Researcher: The target is a bacterial esterase: MAGQRKEAPVNDDPIKREPQDQPEFALHIGARLVSATPERVEFEMPVTRALANRNGVLHGGAIMGLADNAGGTGTFLNLPEGKTTTTLESKTNFLRPIRLGDVARAVSLPLHIGRTTQIWQTTITRGDGKAAAIVTQTQMVIDWKD

The starting design is an antibody Fv: VH: QVQLQESGPGLVKPSETLSLTCTVSGFPLSKMNVHWVRQAPGKGLEWLGVIKRIGFTIYNTPFTSRLTISVDTSKNQFSLKLSSVTAADTAVYYCARFYLDKGVHWGQGTLVTVSS VL: EIVLTQSPDFQSVTPKEKVTITCRASQSVDDELHWYQQKPDQSPKLLIKHASELASGIPSRFSGSGSGTDFTLTINSLEAEDAATYYCQQTNRFPLTFGQGTKLEIK

How does it sit on the target?

Modeller: The structures and binding effects here all come from computed models of the complex, with nothing measured. Numbering runs sequentially along each chain, without an antibody scheme.

Heavy-chain CDR-H2 covers target F76 and L77, a hydrophobic patch on a helix. Heavy-chain N33, R97 and Y99 gather around target loop residue E81, while heavy-chain K31 and D101 form salt bridges with target D146 and K83, respectively. The light chain reaches target P38 and R115.

Researcher: Heavy-chain F56 lies against target I15, R17, F76 and L77. What does F56W do?

Modeller: Computed binding goes up, and this becomes the reference, the best design so far and the basis for the next. In a shifted pose, the tryptophan keeps target F76 and L77 and trades I15 and R17 for A36 and T73. Its larger ring probably covers the helical patch more fully.

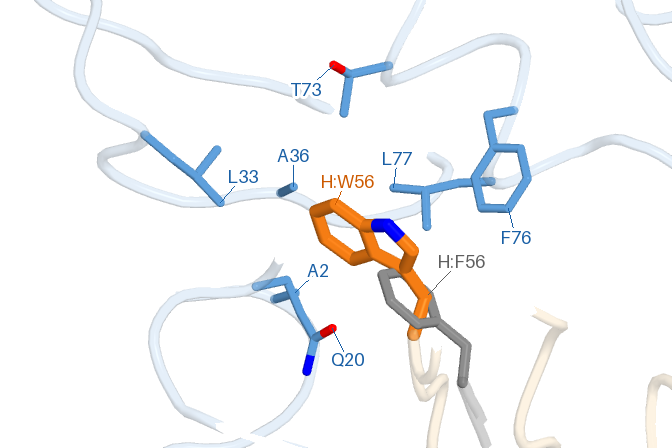
Heavy-chain F56W near target A36, T73, F76 and L77, with the old side chain gray, the new one orange and target residues blue. The close-ups each come from a single predicted structure, whose polar contacts are dashed; the text counts only contacts that most of the models share.

Researcher: What about heavy-chain R53G, W56F and Y99D together? Besides undoing the tryptophan, this replaces an arginine touching target F76, W144 and the K83 backbone, and a tyrosine against target E81 and G82.

Modeller: That design ranks far worse. The glycine only grazes target F76, the phenylalanine keeps the tryptophan's partners, and the aspartate rests on target E81. Lost packing and neighboring negative charges could both contribute.

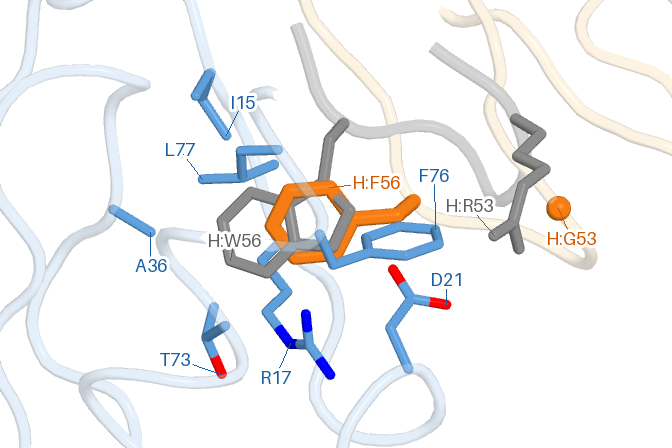
Heavy-chain W56F and R53G with target A36, T73, F76 and L77.

Researcher: Heavy-chain N33, in CDR-H1, touches target E81 and makes a backbone hydrogen bond to it. How does N33E fare?

Modeller: Computed binding is about unchanged. The glutamate loses that bond and sits near the like charge of target E81. The pose shifts, adding contacts with target R5, K6 and R17 that may offset the cost.

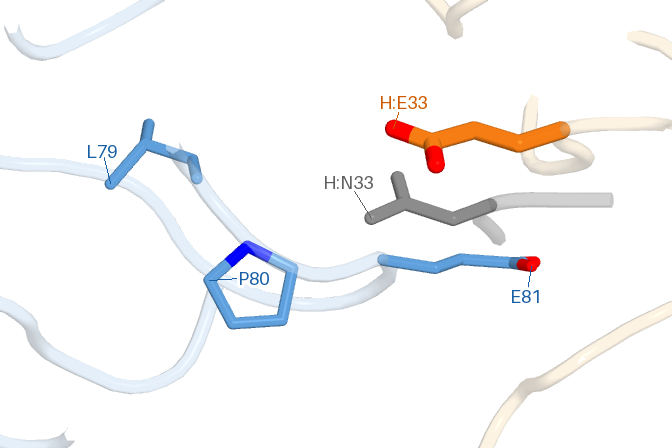
Heavy-chain N33E beside target L79, P80 and E81.

Researcher: Suppose heavy-chain N33P and R53K come with light-chain F94R. The asparagine meets target E81, the original arginine meets target F76, K83 and W144, and the phenylalanine meets target P38.

Modeller: The combination is computed to be strongly unfavorable. No reliable placement emerges, so contacts cannot explain it. Proline lacks a backbone NH and restricts loop shape, which might matter, but any of the substitutions could be responsible.

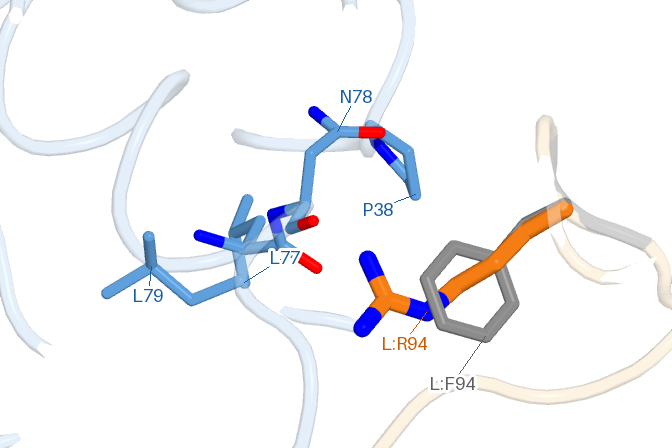
Light-chain F94R, overlaid on the earlier design's pose, with target P38, L77, N78 and L79.

Researcher: Heavy-chain F27 only brushes target E81. Does F27M matter?

Modeller: It ranks about level with the reference. Methionine makes similarly faint contact, suggesting a peripheral position, although the shifted pose lets heavy-chain K52 hydrogen-bond to the target L77 backbone.

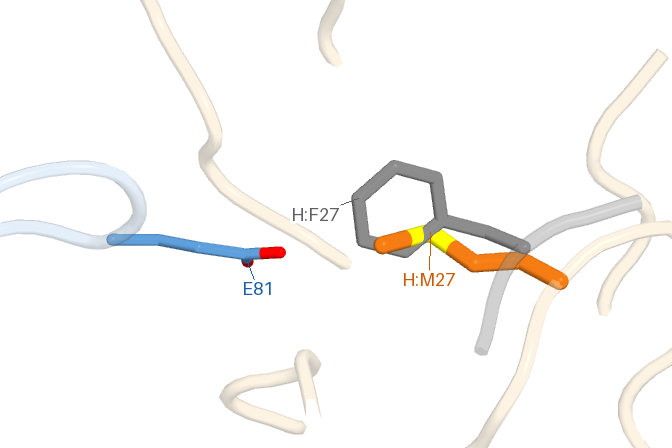
Heavy-chain F27M with target E81.

Researcher: And heavy-chain W56V with Y99R? The tryptophan covers target A36, T73, F76 and L77, and the tyrosine covers target E81 and G82.

Modeller: Computed binding goes down sharply, and the pose is too uncertain to read. Valine may be too small for the tryptophan's patch, though its effect is not separated from the arginine's.

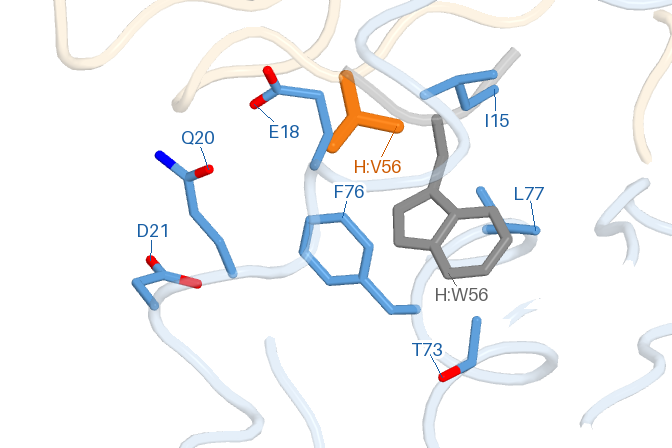
Heavy-chain W56V with target Q20, T73, F76 and L77.

Researcher: In the reference, light-chain E32 skims target G114 and R115. What happens with E32W?

Modeller: The ranking hardly moves. The ring settles against target P80, G114 and R115, but hydrogen bonds disappear between light-chain H50 and target R115, and between heavy-chain K52 and the target F76 backbone. The gains and losses plausibly cancel.

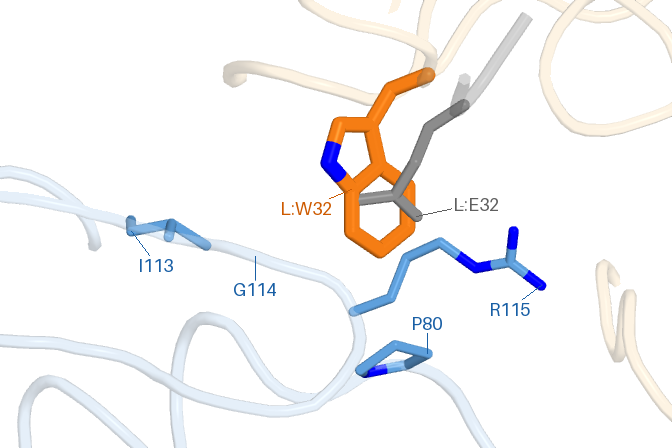
Light-chain E32W with target P80, I113, G114 and R115.

Researcher: Take heavy-chain G55V with light-chain N92E and F94Q. The glycine and asparagine lightly touch target Q20 and I113, respectively, and the phenylalanine rests on target P38.

Modeller: This ranks much worse. The valine grazes target E18 and D21, the glutamate finds no lasting partner, and the glutamine keeps target P38. Heavy-chain N33 loses its bond to target E81, while heavy-chain K52 moves a backbone bond from target F76 to L77 and stops packing against L77. These indirect losses may explain the drop.

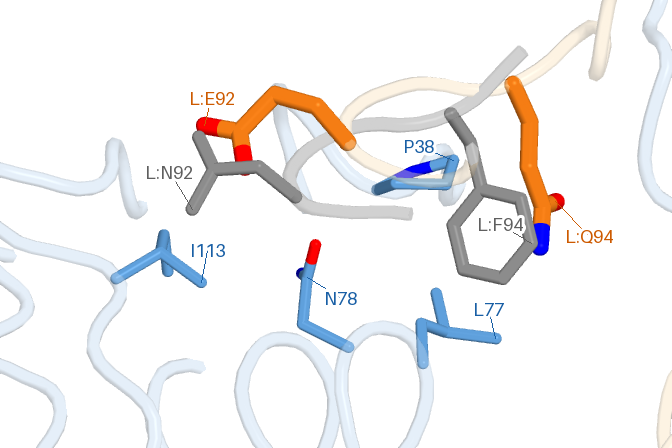
Light-chain F94Q and N92E with target P38, L77, N78 and I113.

Researcher: Heavy-chain K52 lies across target F76 and L77 and hydrogen-bonds to the F76 and L79 backbone. What if K52I joins heavy-chain I58F, at the target P38 contact, and light-chain N92M, at the edge of target I113?

Modeller: Computed binding goes down a long way, with no dependable pose to inspect. An isoleucine side chain cannot donate lysine's hydrogen bonds, which is one possible cause among these changes.

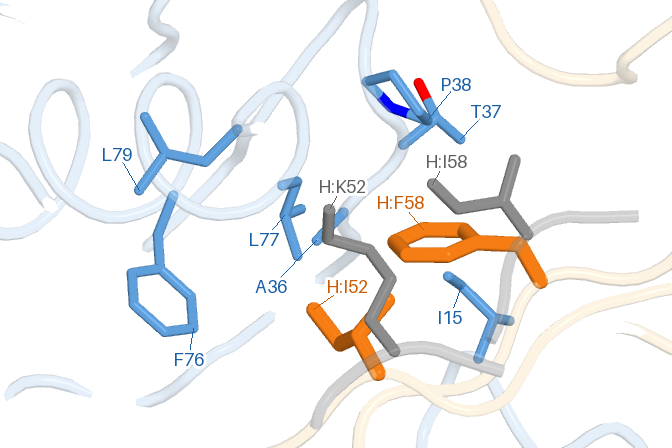
Heavy-chain I58F and K52I with target P38, F76, L77 and L79.

Researcher: How about heavy-chain N33Y, R53N and Y99R? The old asparagine and tyrosine both touch target E81, and the old arginine touches target F76, K83 and W144.

Modeller: Together they are computed to be roughly neutral. Heavy-chain Y33 keeps the backbone bond to target E81, adds one to the L79 backbone and packs against P80, while heavy-chain R99 rests on target E81. That may compensate for heavy-chain N53 having no stable contact and heavy-chain D101 losing its salt bridge to target K83.

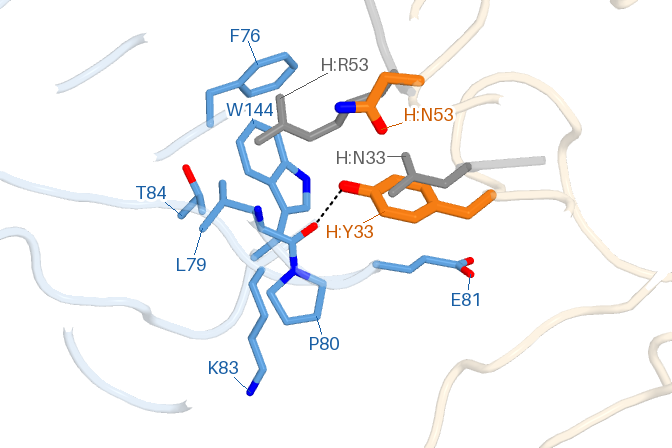
Heavy-chain N33Y and R53N with target F76, L79, P80, E81, K83 and W144.

Researcher: Heavy-chain G55 just reaches target Q20. What does G55T do alone?

Modeller: It ranks about the same, so the reference still carries only heavy-chain F56W. Threonine packs against target Q20, but heavy-chain K52 and I54 stop packing against target F76, apparently an even exchange.

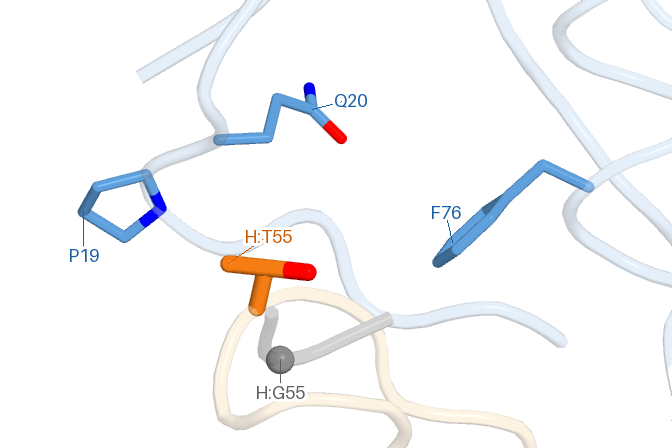
Heavy-chain G55T with target P19, Q20 and F76.

Researcher: Consider heavy-chain R53W with W56I. Both old residues touch target F76, with the arginine also reaching K83 and W144, and the tryptophan A36, T73 and L77.

Modeller: The pair is computed to be highly unfavorable, and its placement is unresolved. A tryptophan at heavy-chain 53 may fit poorly, or may fail to replace the ring removed from 56.

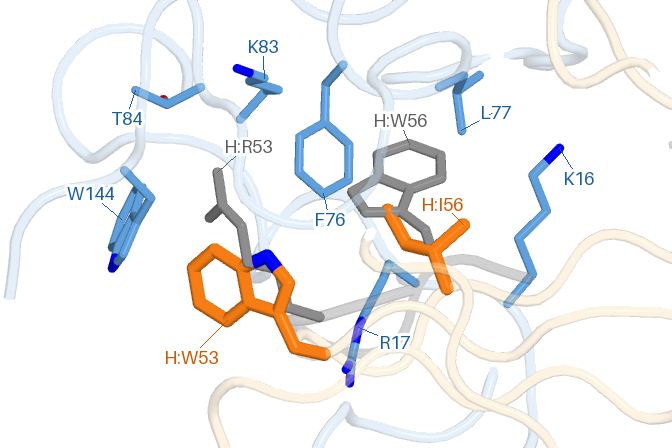
Heavy-chain W56I and R53W with target F76, L77, K83 and W144.

Researcher: What about heavy-chain Y99N with light-chain D30F? The tyrosine lies on target E81 and G82, and the aspartate grazes target I113 and G114.

Modeller: This design ranks better, and both substitutions enter the reference. The asparagine hydrogen-bonds to target E81 while still packing against it, and the phenylalanine meets target H112. An amide donor suits an acidic partner, and an aromatic ring suits histidine, so either or both could supply the gain.

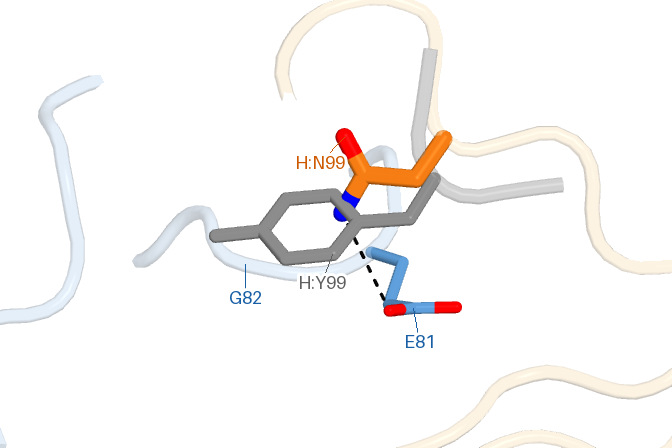
Heavy-chain Y99N with target E81 and G82.

Researcher: Heavy-chain R53 now rests on target F76 and W144, and light-chain R93 on target I113. What follows from heavy-chain R53E plus light-chain R93K?

Modeller: Computed binding goes down steeply. The glutamate keeps target F76 but loses W144, the lysine has no consistent contact, and light-chain N92 loses its hydrogen bond to the target I113 backbone. Arginine's reach and flat end may help at either site.

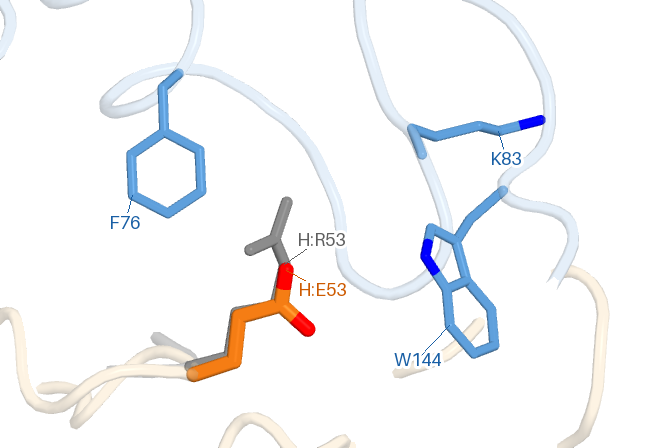
Heavy-chain R53E with target F76, K83 and W144.

Researcher: Light-chain D31 forms a salt bridge with target R115, which light-chain E53 only brushes. How do light-chain D31E and E53R fare?

Modeller: They rank far worse. The longer acid keeps the salt bridge, but the antibody takes a different pose and the new arginine has no regular partner. Added positive charge near target R115, or altered bridge geometry, might be the cause.

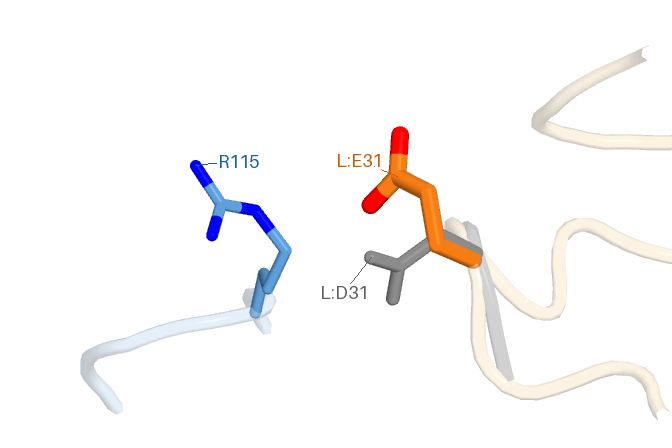
Light-chain D31E with target R115, the old binder overlaid on the new pose.

Researcher: And heavy-chain N33E and I54G with light-chain F94S? The old residues touch target E81, F76 and P38, respectively.

Modeller: The set is computed to be favorable and becomes the reference. The glutamate keeps the backbone bond to target E81, the glycine skims target Q20, and the serine still meets target P38. As the pose shifts, heavy-chain K52 loses its bond to the target F76 backbone, while heavy-chain W56 gains target Q20 and L33. The smaller side chains may let the tryptophan settle more fully, but no single substitution can take the credit. Heavy-chain N33E alone is neutral in the earlier reference.

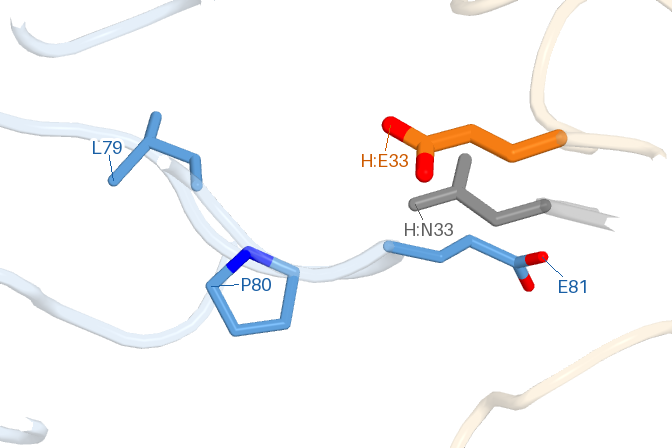
Heavy-chain N33E with target L79, P80 and E81.

Researcher: Which design is best overall?

Modeller: The one carrying heavy-chain N33E, I54G, F56W and Y99N with light-chain D30F and F94S: VH: QVQLQESGPGLVKPSETLSLTCTVSGFPLSKMEVHWVRQAPGKGLEWLGVIKRGGWTIYNTPFTSRLTISVDTSKNQFSLKLSSVTAADTAVYYCARFNLDKGVHWGQGTLVTVSS VL: EIVLTQSPDFQSVTPKEKVTITCRASQSVFDELHWYQQKPDQSPKLLIKHASELASGIPSRFSGSGSGTDFTLTINSLEAEDAATYYCQQTNRSPLTFGQGTKLEIK

It ranks far better than the start, with moderate confidence in its predicted interface.

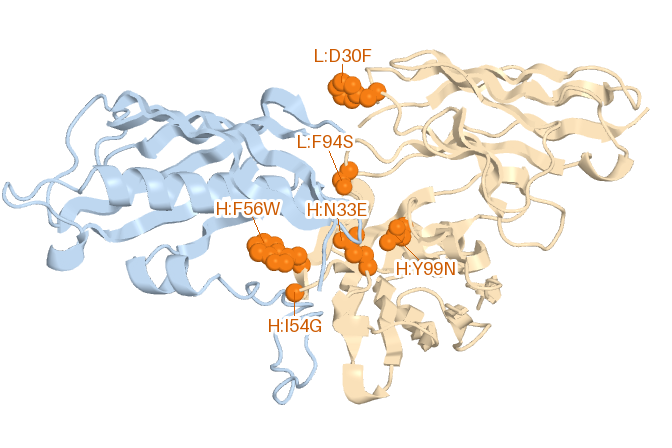
The whole final complex, with the target pale blue, the binder pale orange and side chains that differ from the start as orange spheres.

Researcher: What does this target want from a binder?

Modeller: The predictions most clearly favor a large aromatic at heavy-chain 56, covering target A36, T73, F76 and L77. Beside it, heavy-chain K52 and R53 offer long side chains that both pack and donate hydrogen bonds to the target backbone. Target E81 appears best served by a backbone bond from heavy-chain 33, a salt bridge from heavy-chain R97 and a donor such as asparagine at heavy-chain 99. The favored light chain has an aromatic at 30 against target H112, aspartate at 31 for target R115, and N92 and R93 against target I113. Small residues are accommodated at heavy-chain 54 and light-chain 94.

The predictions argue against shrinking heavy-chain W56, making heavy-chain 52 hydrophobic or adding positive charge near target R115, though each warning rests on combined substitutions. Replacing heavy-chain R53 also looks risky, with only the design containing R53N holding level. Extra packing at the rim brings no computed gain where existing contacts are lost in exchange.